The target is a GNAT family acetyltransferase from Streptomyces.

Target sequence: MDDGIRVRVASVGEAEAMADIHTRARSAYYLAGGAVEEVSDDAGVCTEREAAWGRAIASAGLTALCVEVRGGGMVGVLAMGAPKDADVDASVYRQLFQIHVHPDFWGRGVGGALHEAFAGRLVAGGFTGGVLEAWEGNPRARGFYARRGWREDGDRRPGPRDVDYVRMRLRVG

Starting nanobody, numbered sequentially along the chain: QLQLVESGGGLVQAGGSMRLSCAASRNIRGYWMGWHRQAPGKQRELVAKIYGSSTLYADSVKGRFTISRDNTKNTVYLQMNSLKVEDTAVYYCAATLDNSPFLYWGQGTQVTVSS

Every structure and outcome here was predicted by computer, with nothing measured in a lab.

## Candidate 1: N99V+Y104T

In the binder's CDR3 loop, Asn99 only grazed the target, while Tyr104 hydrogen-bonded to target Glu48 and Arg55. In essence, N99V+Y104T pushed predicted binding downward, and the starting design remained the parent. No reliable pose emerged. Threonine was probably too short to replace the tyrosine's bonds, though either replacement could have been responsible.

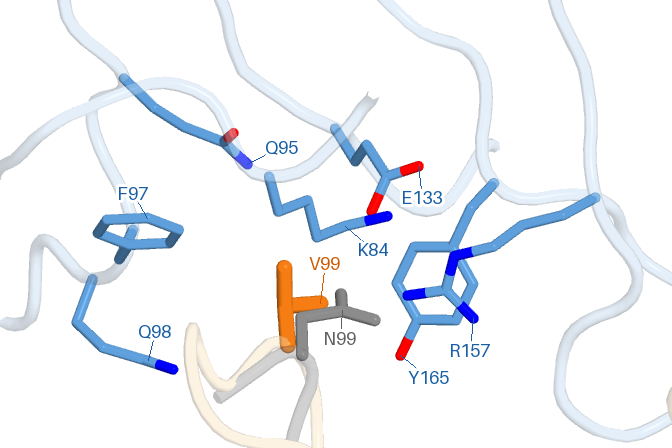
N99V near target Gln98, Glu133 and Arg157, with the old side chain gray, the new one orange and target residues blue. In every panel, a dashed line is a polar contact in that particular model; some don't hold up in repeat predictions, and the text doesn't count them.

## Candidate 2: Y31F+Y51R

Binder Tyr31, in CDR1, brushed target Glu48; Tyr51, in CDR2, hydrogen-bonded to target Glu38 and lay against Gly159 and Pro160. Between Y31F+Y51R and the parent, the predicted advantage went to the parent. The variant could not be placed with confidence, but flexible arginine may have suited that target loop less well than a flat ring.

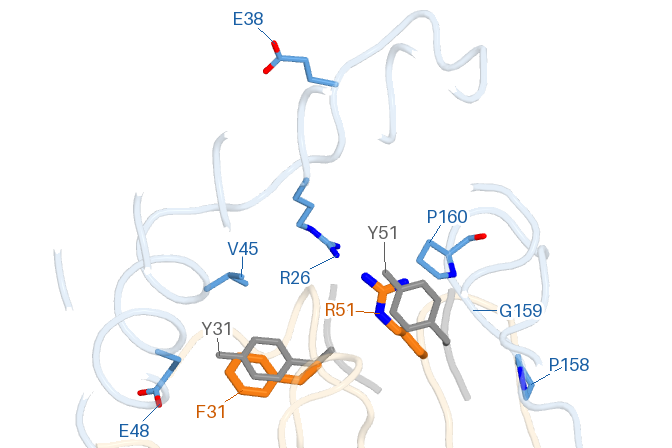
Y51R and Y31F with target Glu38, Glu48 and Pro160.

## Candidate 3: F102I

Binder Phe102, in CDR3, rested on target Arg55, Ala56 and Leu62. Against the target, F102I was predicted to perform worse than the parent. Its pose was uncertain. Since isoleucine is also hydrophobic, this patch probably needed the ring's size and shape as well.

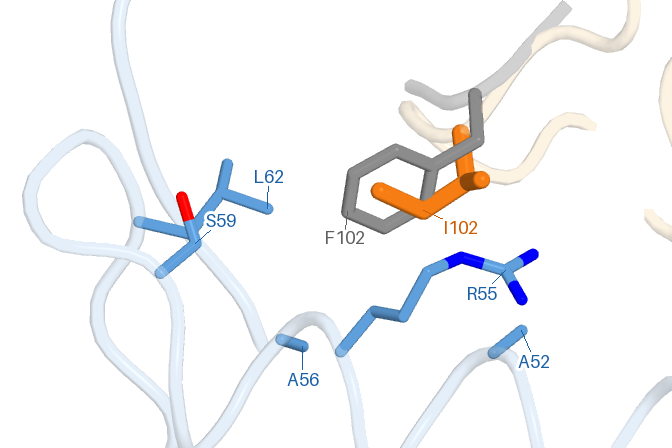
F102I beside target Arg55, Ala56 and Leu62.

## Candidate 4: Y51S+S100Y

Binder Tyr51 spanned target Glu38 and Pro160, while Ser100, in CDR3, lightly met target Ala52, Lys84 and Gln98. With Y51S+S100Y, the complex was predicted to form far less readily. No dependable pose showed why; serine may have left a gap, or the added tyrosine may have crowded its neighbours.

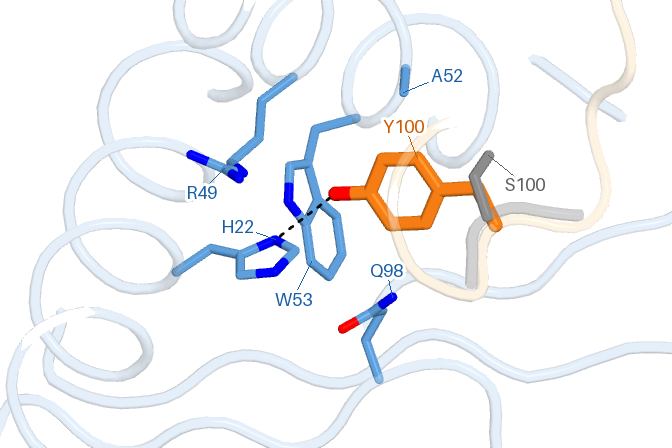
S100Y among target Arg49, Ala52, Trp53 and Gln98.

## Candidate 5: W32T+S53G

Binder Trp32, in CDR1, lay against target Arg157, Pro158 and Tyr165, and Ser53, in CDR2, skimmed target Asp162. The W32T+S53G variant was predicted to gain affinity and became the parent.

Thr32 hydrogen-bonded to target Arg157, and binder Asn99 now bonded to both that arginine and the target's Glu133 backbone. Binder Lys49 traded its like-charge approach to Arg157 for contact with Pro158, although binder Asp98 lost a backbone bond to target Gln98. The smaller residue plausibly let polar partners settle around Arg157, but this pair alone could not assign credit.

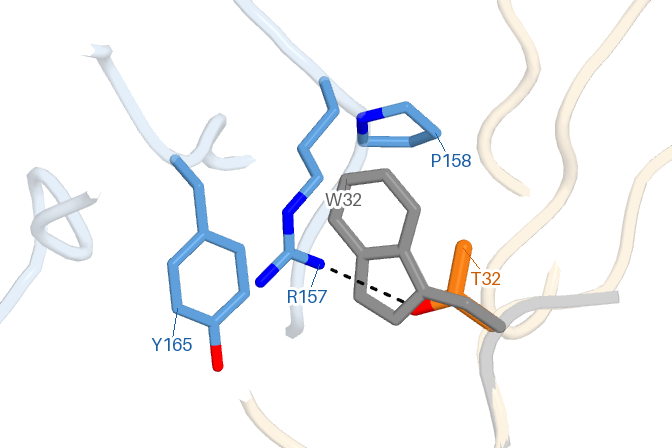
W32T beside target Arg157, Pro158 and Tyr165.

## Candidate 6: L97Q+Y104S

Both CDR3 residues met a target helix, Leu97 touching its Val45 and Glu48, and Tyr104 bonding to its Glu48 and Arg55. Put simply, L97Q+Y104S drove predicted binding sharply downward. No trustworthy pose resulted, but exchanging leucine and an aromatic ring for polar side chains likely stripped cover from the helix.

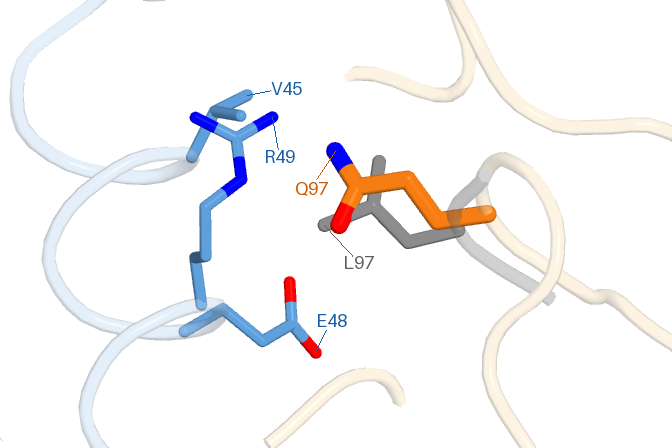
L97Q next to target Val45, Glu48 and Arg49.

## Candidate 7: T32W

This replacement returned tryptophan to where binder Thr32 bonded to target Arg157, leaving Gly53 in place. Comparing T32W with the parent, predicted binding favored the parent. Tryptophan leaned on target Arg157 and Tyr165, but binder Asn99 lost its bond to target Glu133, and binder Phe102 lost contact with target Ala52. This isolated the benefit of threonine and suggested that bulk here disturbed CDR3.

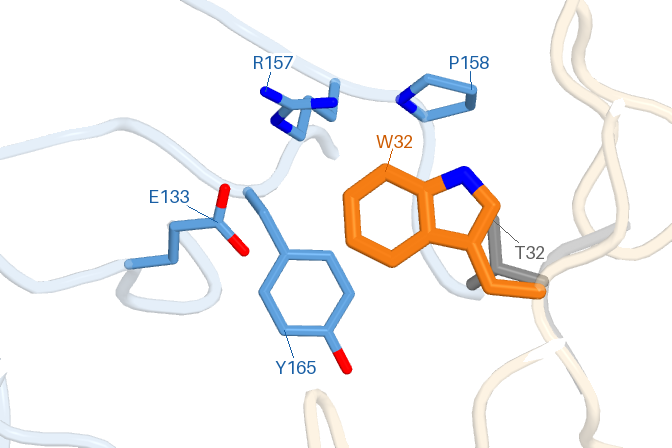
T32W near target Glu133, Arg157 and Tyr165.

## Candidate 8: N99W+F102D

Binder Asn99 bonded to target Glu133 and Arg157, while Phe102 covered target Ala52, Arg55, Ala56 and Leu62. After N99W+F102D, the variant was expected to perform far worse than the parent. Its placement was unreliable. Burying aspartate on a largely nonpolar patch would be costly, and tryptophan probably could not reproduce asparagine's bonds.

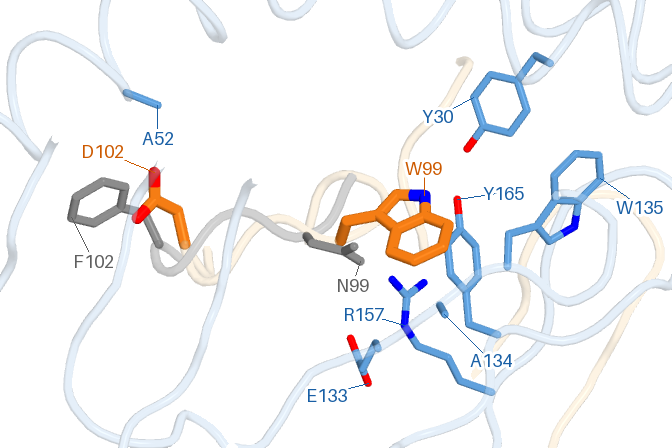
N99W+F102D laid onto the parent's pose, near target Ala52, Glu133 and Arg157.

## Candidate 9: Y51K+L103W

Binder Tyr51 engaged target Glu38 and the Pro158 to Pro160 loop; Leu103, in CDR3, scarcely reached target Lys84. Upon Y51K+L103W, the modelled complex formed far less readily, with no clear pose. Losing the tyrosine ring was again a plausible cause, though the added tryptophan may have contributed.

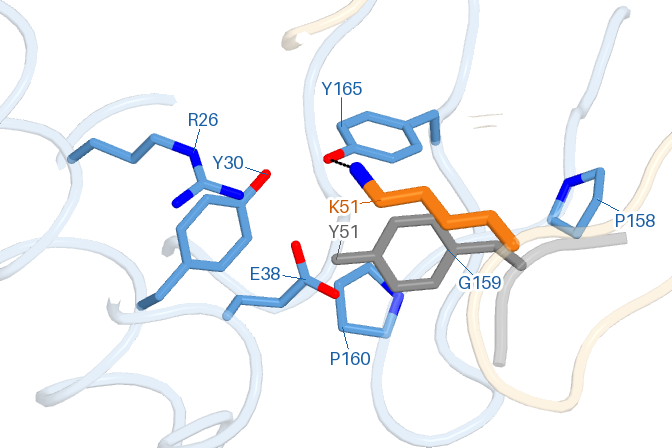
Y51K with target Glu38, Pro158 and Pro160.

## Candidate 10: G53Y+D98L

Binder Gly53 hardly touched target Asp162, whereas Asp98, in CDR3, formed salt bridges with target Arg26 and Arg49. The G53Y+D98L variant was predicted to lose a great deal of affinity. Its contacts could not be assigned, but leucine would leave both arginines without their acidic partner. Any cost of Tyr53 remained unseparated.

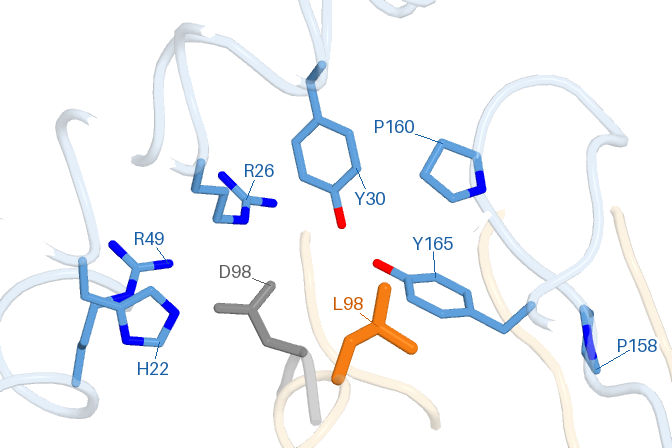
D98L among target His22, Arg26 and Arg49.

## Candidate 11: L103D

Binder Leu103 made only glancing contact with target Lys84. In short, L103D moved predicted binding upward, and it was carried forward. Asp103 formed a salt bridge with Lys84, and binder Asp98 gained packing against target Arg26. The likely benefit was a complementary charge where leucine had offered little.

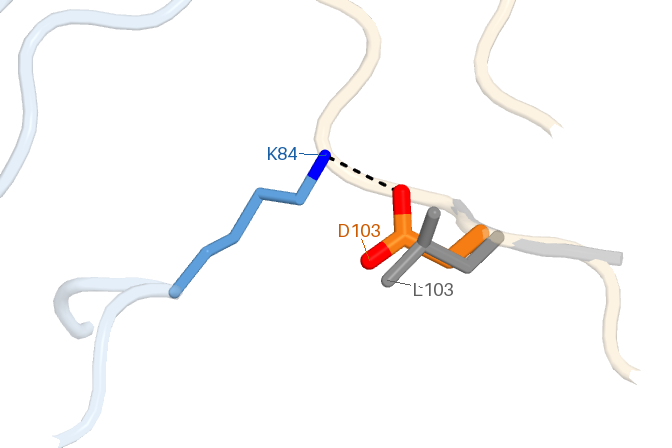
L103D beside target Lys84.

## Candidate 12: Y51R+S100D

Binder Tyr51 rested on target Glu38 and the Pro158 to Pro160 loop, and the Ser100 backbone bonded to target Lys84. Set against Y51R+S100D, the parent held the predicted advantage.

Arg51 kept the loop contacts and formed a salt bridge with Glu38, but approached the positive target Arg26. Asp100 added a bond to target Gln98, while binder Thr32 and Asn99 lost theirs to target Arg157. Repulsion and lost bonds may have outweighed the gains.

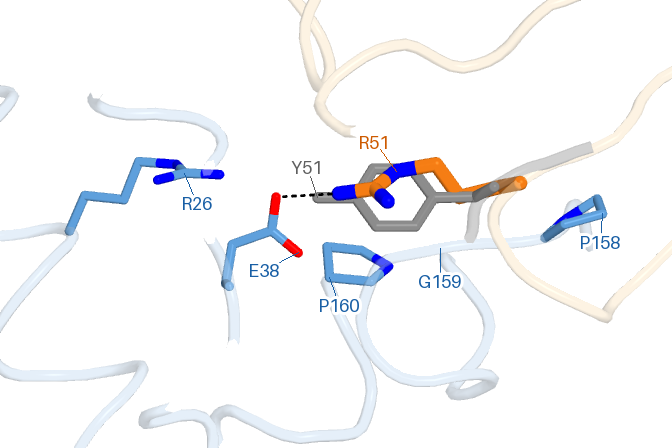
Y51R near target Arg26, Glu38 and Pro160.

## Candidate 13: G30W+G53S

Binder Gly30, in CDR1, had no lasting target contact, and Gly53 merely skirted target Asp162. Against the target, G30W+G53S was predicted to outperform the parent, and so replaced it.

Trp30 spread over target Glu38, Ser40, Asp41 and Val45. Binder Arg29 gained a salt bridge to Glu38, and binder Tyr31 settled against target Glu48. Ser53 remained marginal, so the new aromatic surface seemed the likelier explanation, although G30W was never tested alone.

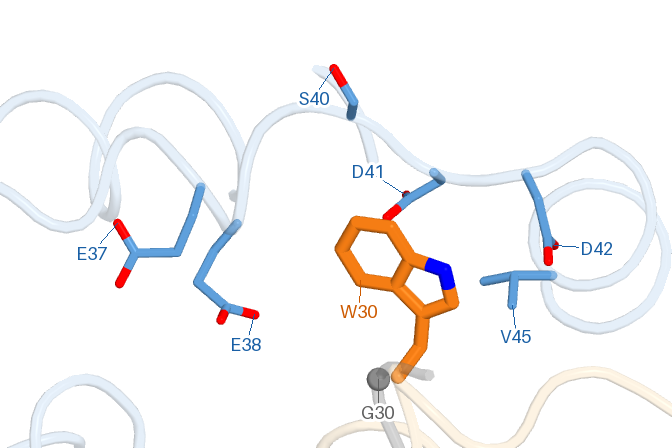
G30W with target Glu38, Ser40, Asp41 and Val45.

## Candidate 14: S100T+D103M

Both binder residues held target Lys84, Ser100 through its backbone and Asp103 through its charge. With S100T+D103M, the complex was expected to form much less readily. Thr100 kept only faint contacts, and Met103 had none that persisted. Releasing the lysine from both sides probably explained the drop.

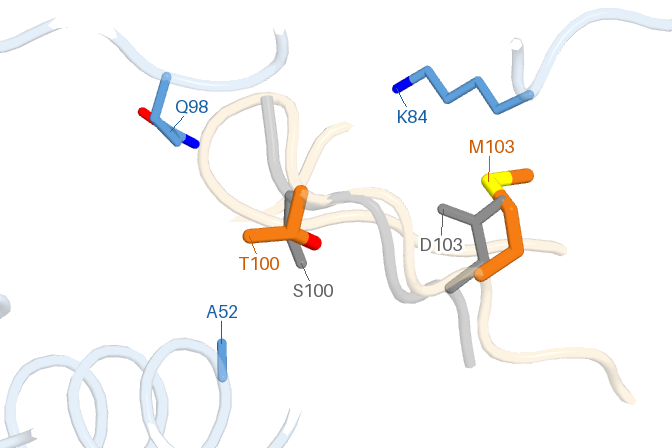
S100T+D103M near target Ala52, Lys84 and Gln98.

## Candidate 15: Y31T+S54K

Binder Tyr31 touched and hydrogen-bonded to target Glu48; Ser54, in CDR2, sat against target Pro158 and Asp162. The Y31T+S54K variant was predicted to lose affinity. Lys54 gained a salt bridge to target Asp164, but Thr31 lost steady contact, and binder Arg29 and Tyr51 lost polar links to target Glu38. The new charge pair apparently could not compensate.

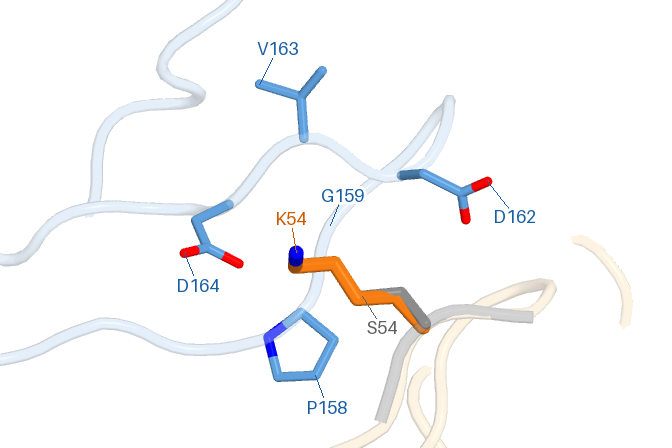
S54K beside target Pro158, Asp162 and Asp164.

## Candidate 16: Y31E+P101F

Binder Tyr31 engaged target Glu48, and Pro101, in CDR3, nestled against target Leu62 and Phe97. Overall, Y31E+P101F sent predicted binding steeply downward.

Glu31 only brushed target Val45, perhaps repelled by Glu48. Phe101 found different target partners, including Trp53 and Ala79, while binder Arg26, Arg29 and Trp30 each lost a contact. Either replacement may have shifted CDR1 from its seat.

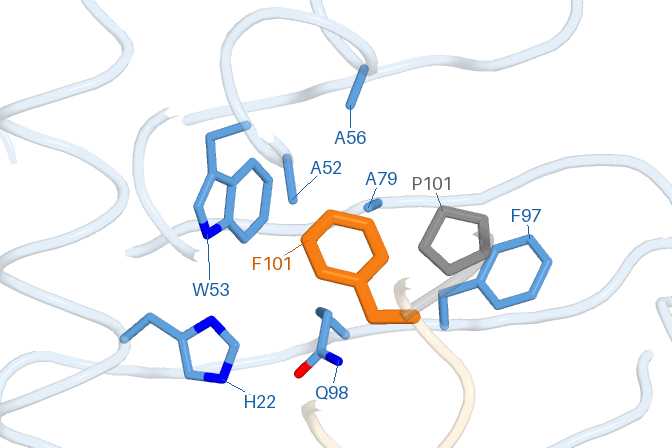
P101F among target Ala52, Trp53, Ala79 and Phe97.

## What the predictions favor

The best design was candidate 13, which differed from the start by G30W+W32T+L103D. It was predicted to bind far better, through a confidently modelled interface.

Its sequence: QLQLVESGGGLVQAGGSMRLSCAASRNIRWYTMGWHRQAPGKQRELVAKIYGSSTLYADSVKGRFTISRDNTKNTVYLQMNSLKVEDTAVYYCAATLDNSPFDYWGQGTQVTVSS

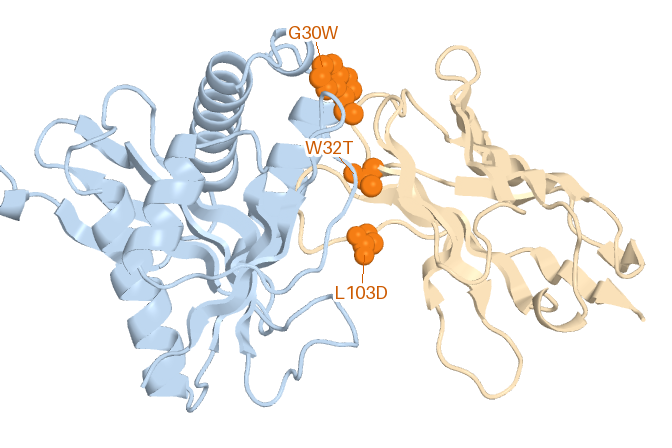
The whole final complex, with the target pale blue, the binder pale orange and side chains that differ from the start as orange spheres.

The predictions favor acidic binder residues at 98, facing target Arg26 and Arg49, and at 103, facing target Lys84. Around target Arg157, they favor small polar side chains, namely binder Thr32 and Asn99.

Along the target's helical face, they favor nonpolar and aromatic cover from binder Trp30, Leu97 and Phe102, with Tyr31 and Tyr104 also bonding to target Glu48. Binder Tyr51 suits the target's Pro158 to Pro160 loop, and compact Pro101 suits target Leu62 and Phe97. The evidence is cleanest at binder positions 32, 102 and 103, which were changed singly.

The predictions argue against bulk at binder position 32, removing the rings at 51, 102 or 104, and neutralizing either aspartate. They also caution against adding a salt bridge when the new charge lands near a like one or established contacts are lost.